Substitutions in a minibinder against a MerR-type domain protein

The target was an HTH merR-type domain-containing protein from Vibrionales.

Target sequence: MDKYKISDLAKEFDITTRSIRFYEDVGLIEPERKGNIRVYQRRDKIRLKLILRGKRLGFSLAEIRELFELYDTKQSDGQLLKMLTIIDEKQAHLQQQLDDISVVMNELETAKERCKQALSNNKTNSQ

Starting binder, 63 residues: SPGPLTPEEQAAADAESRALFALFVEDVYEMFEHDPAPPETQRRILRLVERMLAAAMERARNQ

The predicted pose of the binder on its target:
């Protein structure tokens, strides 16, 4: 997993550390804090690339923020977990119904074979 | 500023713009790879990027 200091990113992209702090201050980049040290991850580097290239394409910082906000507002984990719980409950219920049907089908097949055997025995068994 | 671009200069400028946009889109896909999102979110992001490009091109034409 890639980890970067602010100076690493500033040097790589030929920008000032003040610029990177500005992007953090306005919420476009959210580095991890370990004590008083900012640690930038691969995702932060990708977002910085998007900011810089987006500006060259004529995108405003507001437009780039909307992009990041859309990404960050992906369906919340809570909503997804709630949906998964509901789906799991319905699947479990349906699976129980399938298991019950399977048991009955096997019982019917067994009863059918017993009937066939009794018919055969009646034909051959006069005593 | 200088007069209008020659056809060759216009073609080079257009190619540079397309290359820059392609790099931006590649970065969006890199974002999807390293911090995955549901497919519907990915589609919404790509539609937003398309709208952002259209808006930027419209601003450039109106200057």

No experiment stands behind what follows; the structures and binding outcomes are all computed predictions.

The first design combined D27K, D35E and R59L, and its predicted affinity was far lower than that of the start. It could not be placed reliably on the target. The binder's Asp27 had formed salt bridges with target Lys49 and Arg53, so lysine there probably turned attraction into repulsion. Leucine also could not replace the binder's Arg59 in pairing with target Glu63, while D35E kept its charge and only lengthened the side chain.

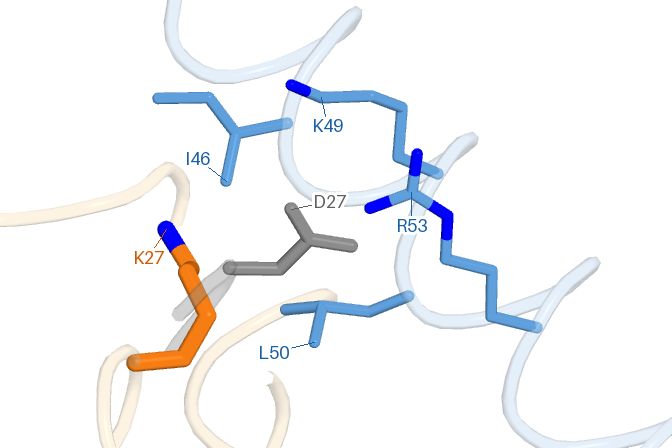
D27K overlaid on the earlier pose, with the old side chain gray, the new one orange and target Ile46, Lys49, Leu50 and Arg53 blue. Each close-up shows one of several predicted models, with close polar atoms joined by dashes; a bond that most other predictions lack is treated as absent in the text.

Swapping L20W and E30D into the starting design left a weaker predicted binder. Tryptophan kept the leucine's contacts with target Arg56 and Leu57 and also reached Arg53. Aspartate preserved the salt bridges to target Arg42 and Lys49, and the binder's His34 gained a hydrogen bond to Arg42. The contacts did not explain the decline.

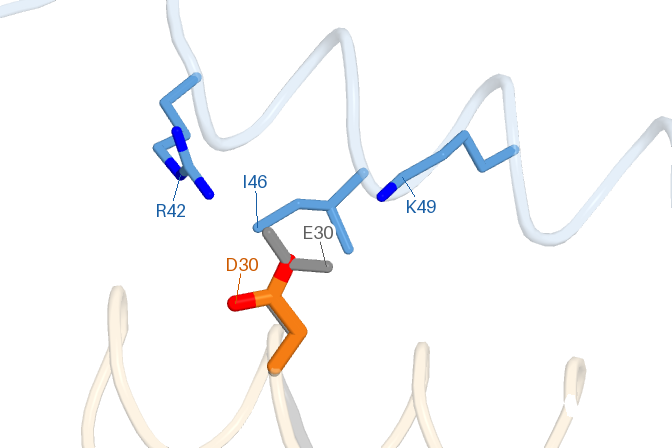
E30D with target Arg42, Ile46 and Lys49.

Given L20M and M31F, the starting binder was predicted to bind far worse, and no dependable complex emerged. Its Met31 had lain against target Leu50 and Tyr71, with a backbone hydrogen bond to the latter. Both substitutions stayed hydrophobic, so a change of shape may have mattered, but neither could be singled out.

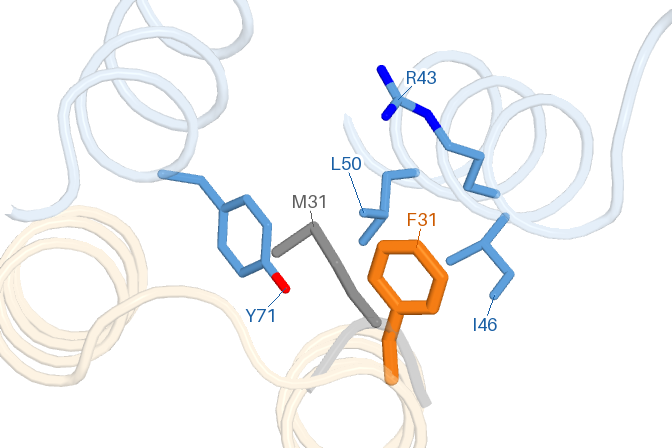
M31F superimposed on the earlier pose, beside target Arg43, Ile46, Leu50 and Tyr71.

Together, P38E, R44F and I45W greatly weakened the modelled interaction, leaving the binding mode uncertain. In the binder's second helix, Ile45 had nestled against target Leu67, Leu70 and Tyr71, and Arg44 against Leu70. Large rings at both positions may have crowded that surface. The binder's Pro38 had made no lasting contact, though replacing it could have loosened the loop between the helices.

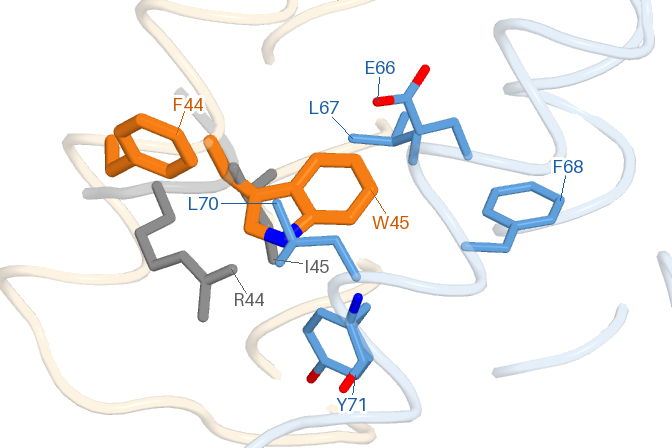
I45W and R44F on the earlier pose, with target Glu66, Leu67, Phe68, Leu70 and Tyr71.

F24R, V28I and R44W appeared to impair predicted binding severely, and the model found no convincing placement. Phe24, on the binder's first helix, had sat among target Leu50, Arg53, Gly54, Leu57, Phe59 and Leu67. Arginine would put a charge into this largely hydrophobic pocket, next to a target arginine, which made it the likeliest culprit. The binder's Val28 had only grazed target Leu50, and tryptophan added bulk beside target Leu70.

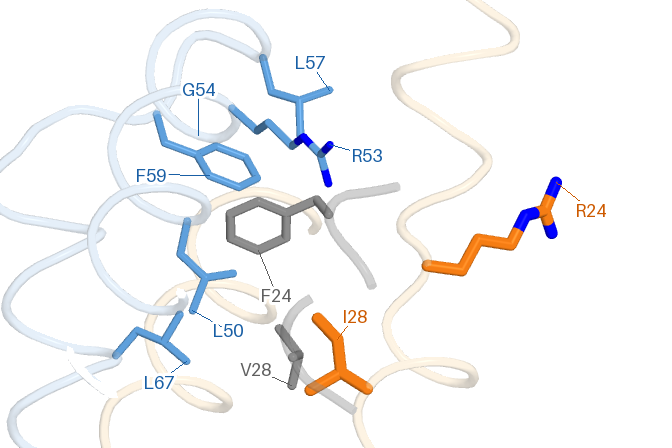
F24R and V28I set on the earlier pose, among target Leu50, Arg53, Gly54, Leu57, Phe59 and Leu67.

The design with M31W, H34E and D35E had a predicted affinity similar to that of the start, which remained the best design so far. Tryptophan kept the contacts with target Leu50 and Tyr71 and extended to Ile46, Leu67 and Phe68, so this site had room for a large ring. The binder's Glu34 paired with target Arg42, and its Glu35 with Arg43 and Arg47. However, Glu35 also approached target Asp72, the binder's Arg44 came near target Lys74, and the backbone hydrogen bonds to target Tyr71 from positions 31 and 35 gave way to one from Pro36. The like charges may have offset the gains.

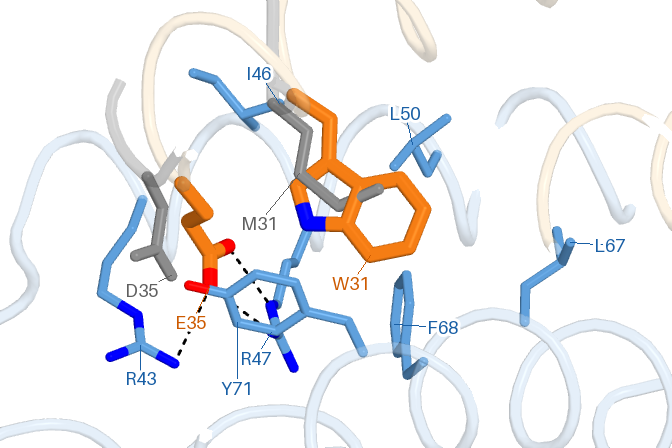
M31W and D35E with target Arg43, Ile46, Arg47, Leu50, Leu67, Phe68 and Tyr71.

Putting L20A, F24I and L48V into the starting design made it a far weaker predicted binder, with no trustworthy pose. Each substitution shrank a hydrophobic side chain at the interface: Leu20 had covered target Arg56 and Leu57, Phe24 had occupied the pocket, and Leu48 had met target Glu66, Leu67 and Leu70. The smaller residues probably left gaps along both helices.

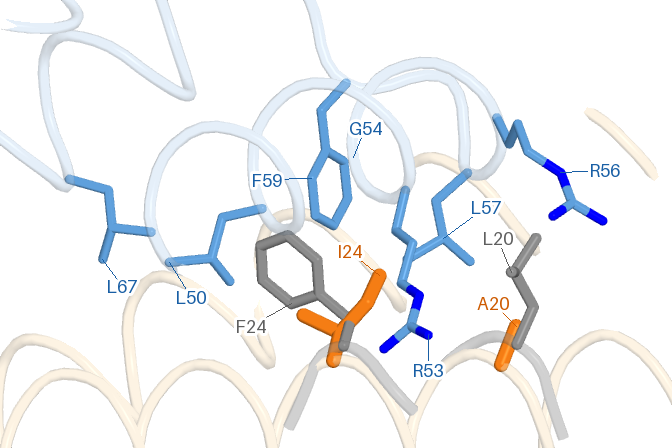
F24I and L20A overlaid on the earlier pose, near target Leu50, Arg53, Arg56, Leu57 and Phe59.

With L20W, E30Q and M31L, the starting binder was expected to bind much worse, and its position on the target was unresolved. Glutamine removed the charge that had paired the binder's Glu30 with target Arg42 and Lys49. The earlier design containing L20W had kept that charge and fallen less, which was consistent with the salt bridges mattering. Still, the branched leucine at 31 could also have fitted poorly against target Leu50 and Tyr71.

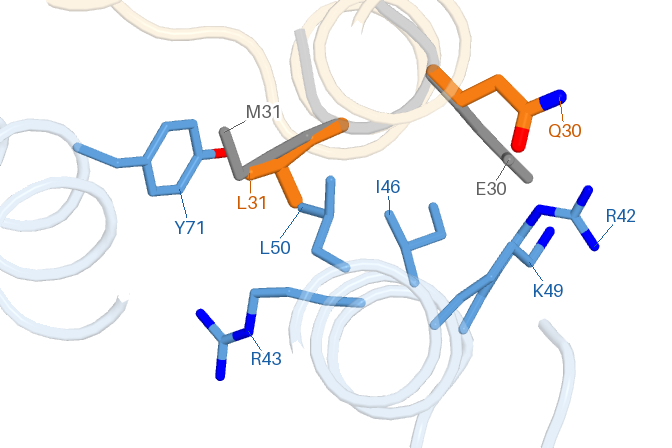
M31L and E30Q with target Arg42, Arg43, Ile46, Lys49, Leu50 and Tyr71.

The combination of D35Y, P36Y and M52V sharply weakened the predicted interaction and gave no credible complex. In the binder's loop, Asp35 had paired with target Arg43 and hydrogen-bonded through its backbone to Tyr71, which Pro36 only brushed. The tyrosines removed the charge and may have reshaped the loop. Valine probably lacked the reach of the binder's Met52 toward target Phe59 and Glu63.

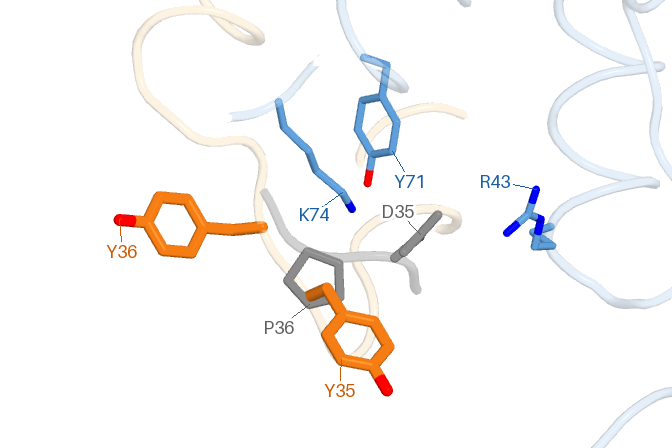
D35Y and P36Y superimposed on the earlier pose, beside target Arg43, Tyr71 and Lys74.

H34N with E50N appeared to improve predicted binding, and this became the best design so far. At the end of the binder's first helix, Asn34 touched target Arg42 and Ile46 just as histidine had, while position 50 made no persistent contact before or after. The binder's Asp35 lost its salt bridge to target Arg43 and now engaged Lys74 and Gln75, and its Leu48 lost touch with target Leu70. The loop may have settled differently, but the contacts offered no clear reason for the gain.

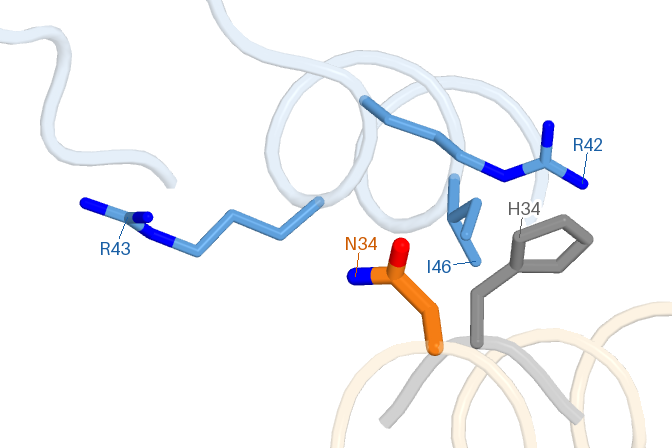
H34N with target Arg42, Arg43 and Ile46.

Adding T41Y and I45R to that design gave far lower predicted affinity and an undetermined pose. Arginine placed a charge where the binder's Ile45 had met target Leu67, Leu70 and Tyr71, a nonpolar patch poorly suited to it. The binder's Thr41 had only skimmed target Leu70, and tyrosine may have been hard to accommodate there.

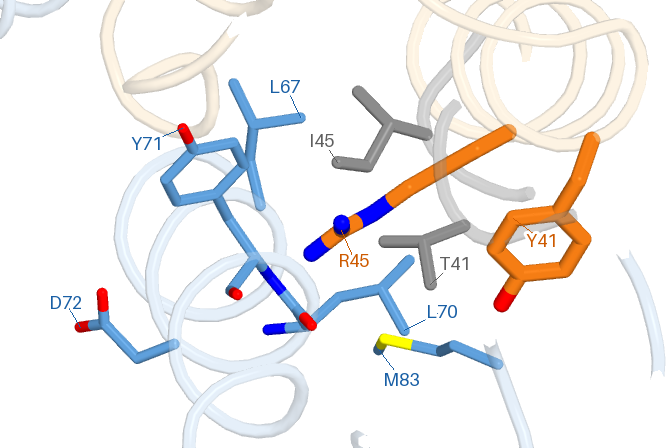
I45R and T41Y on the earlier pose, with target Leu67, Leu70, Tyr71, Asp72 and Met83.

Swapping S17I, F24V and P38Y into the best design so far left a much weaker modelled binder that could not be positioned with confidence. Valine probably underfilled the pocket that had held the binder's Phe24. Its Ser17 had been marginal to target Leu57, but Pro38 by now rested against target Lys74, so the loop substitution could also have contributed.

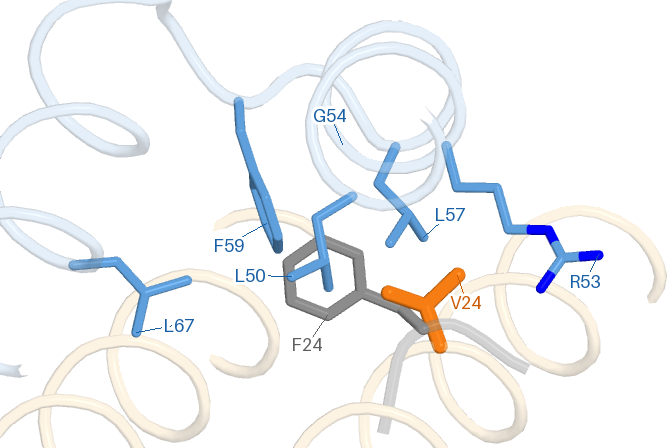
F24V set on the earlier pose, among target Leu50, Arg53, Gly54, Leu57, Phe59 and Leu67.

When the best design so far was given I45L and R59L, it was predicted to bind far worse, without a settled binding mode. Leucine at 45 kept the size and nonpolar character but moved the branch point facing target Leu67, Leu70 and Tyr71. Losing the binder's Arg59 removed the groups that had bonded to target Glu63 and the backbone of Gly58. Either could have been responsible, although R59L had also been present in the first design's steep decline.

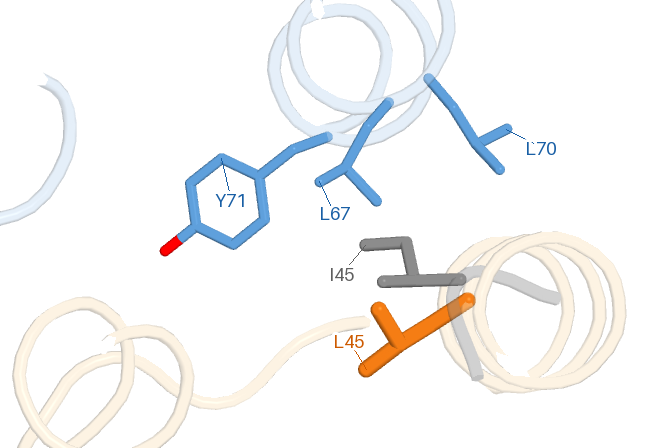
I45L overlaid on the earlier pose, against target Leu67, Leu70 and Tyr71.

D35P, R43A and L48V together greatly weakened the computed interaction relative to the best design so far, and no reliable structure of the complex resulted. Proline could not reproduce the bonds from the binder's Asp35 to target Lys74 and Gln75, and it would constrain a backbone that had bonded to target Tyr71. Valine shortened the side chain facing target Glu66 and Leu67. The binder's own Arg43 had made no regular contact with the target.

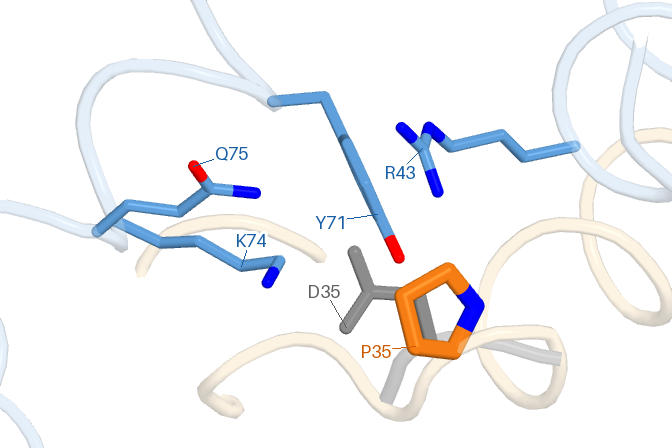
D35P superimposed on the earlier pose, near target Arg43, Tyr71, Lys74 and Gln75.

E26A, A37P and L53F appeared to improve predicted binding over the best design so far, and all were carried forward. The binder's Leu53 had touched target Phe59, and phenylalanine also reached Leu57, plausibly extending the hydrophobic cluster. Pro37 kept the alanine's contact with target Tyr71, though not with Lys74, and may have stiffened the loop. Position 26 stayed off the interface. Elsewhere, the binder's Phe21 gained target Phe59 and its Met31 gained Ile46, while several contacts with target Tyr71 were lost, including the Met31 backbone hydrogen bond. No single substitution could be credited.

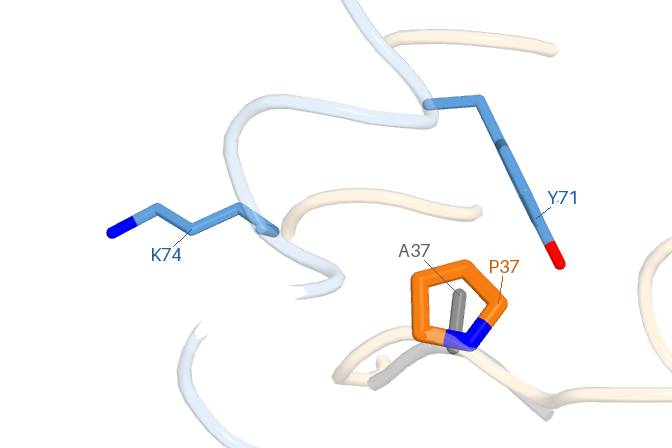
A37P with target Tyr71 and Lys74.

On this new background, E30M with V49K gave far lower predicted affinity and no well-defined placement. Methionine could not form the salt bridges from the binder's Glu30 to target Arg42 and Lys49, and lysine put a charge where the binder's Val49 had touched target Leu67. Both mismatches probably counted against it.

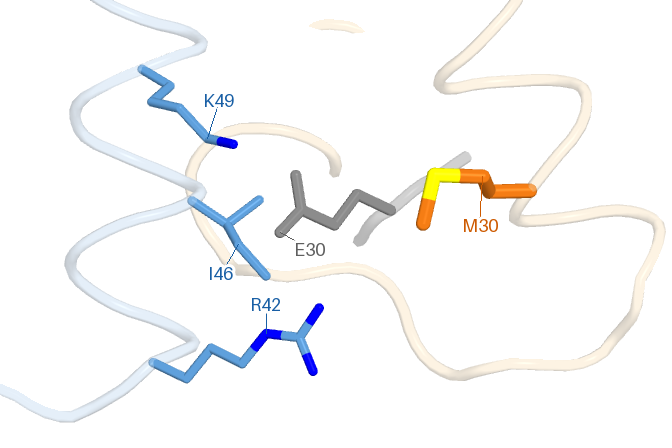
E30M on the earlier pose, with target Arg42, Ile46 and Lys49.

The best design overall carried E26A, H34N, A37P, E50N and L53F. It was predicted to bind far better than the start, with a confidently modelled interface.

Final sequence: SPGPLTPEEQAAADAESRALFALFVADVYEMFENDPPPPETQRRILRLVNRMFAAAMERARNQ

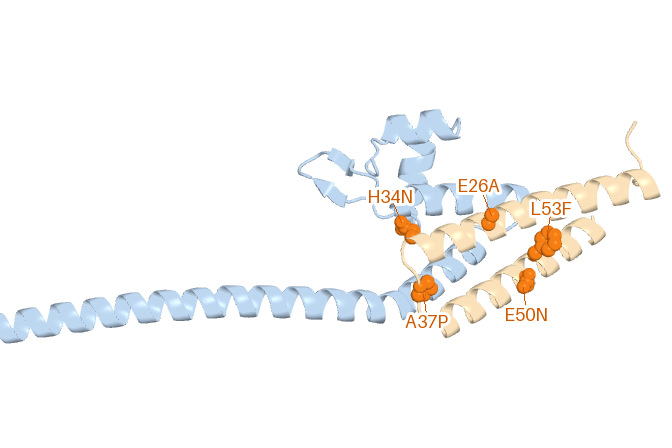
The final complex, with the target pale blue, the binder pale orange and the side chains that differ from the start as orange spheres.

Although no substitution was tested alone, the predictions favored a well-filled hydrophobic center. The binder's Phe24 occupied the pocket around target Leu50, Leu57, Phe59 and Leu67, with Leu20, Phe21, Met52 and Phe53 nearby, while its Ile45, Leu48 and Val49 covered the patch around target Leu67 and Leu70. Position 31 suited methionine and, in one combination, tolerated tryptophan.

Around that center, they favored complementary charges: the binder's Asp27 and Glu30 facing target Arg42, Lys49 and Arg53, and its Arg59 facing target Glu63. The preferred loop followed Asn34 and held target Tyr71 through the Asp35 backbone and Pro37. The predictions argued against combinations that shrank the hydrophobic side chains, put charges at binder positions 24, 45 or 49, replaced Ile45 even conservatively, or removed the charges at 27, 30, 35 or 59. Extra contacts alone did not guarantee better predicted binding.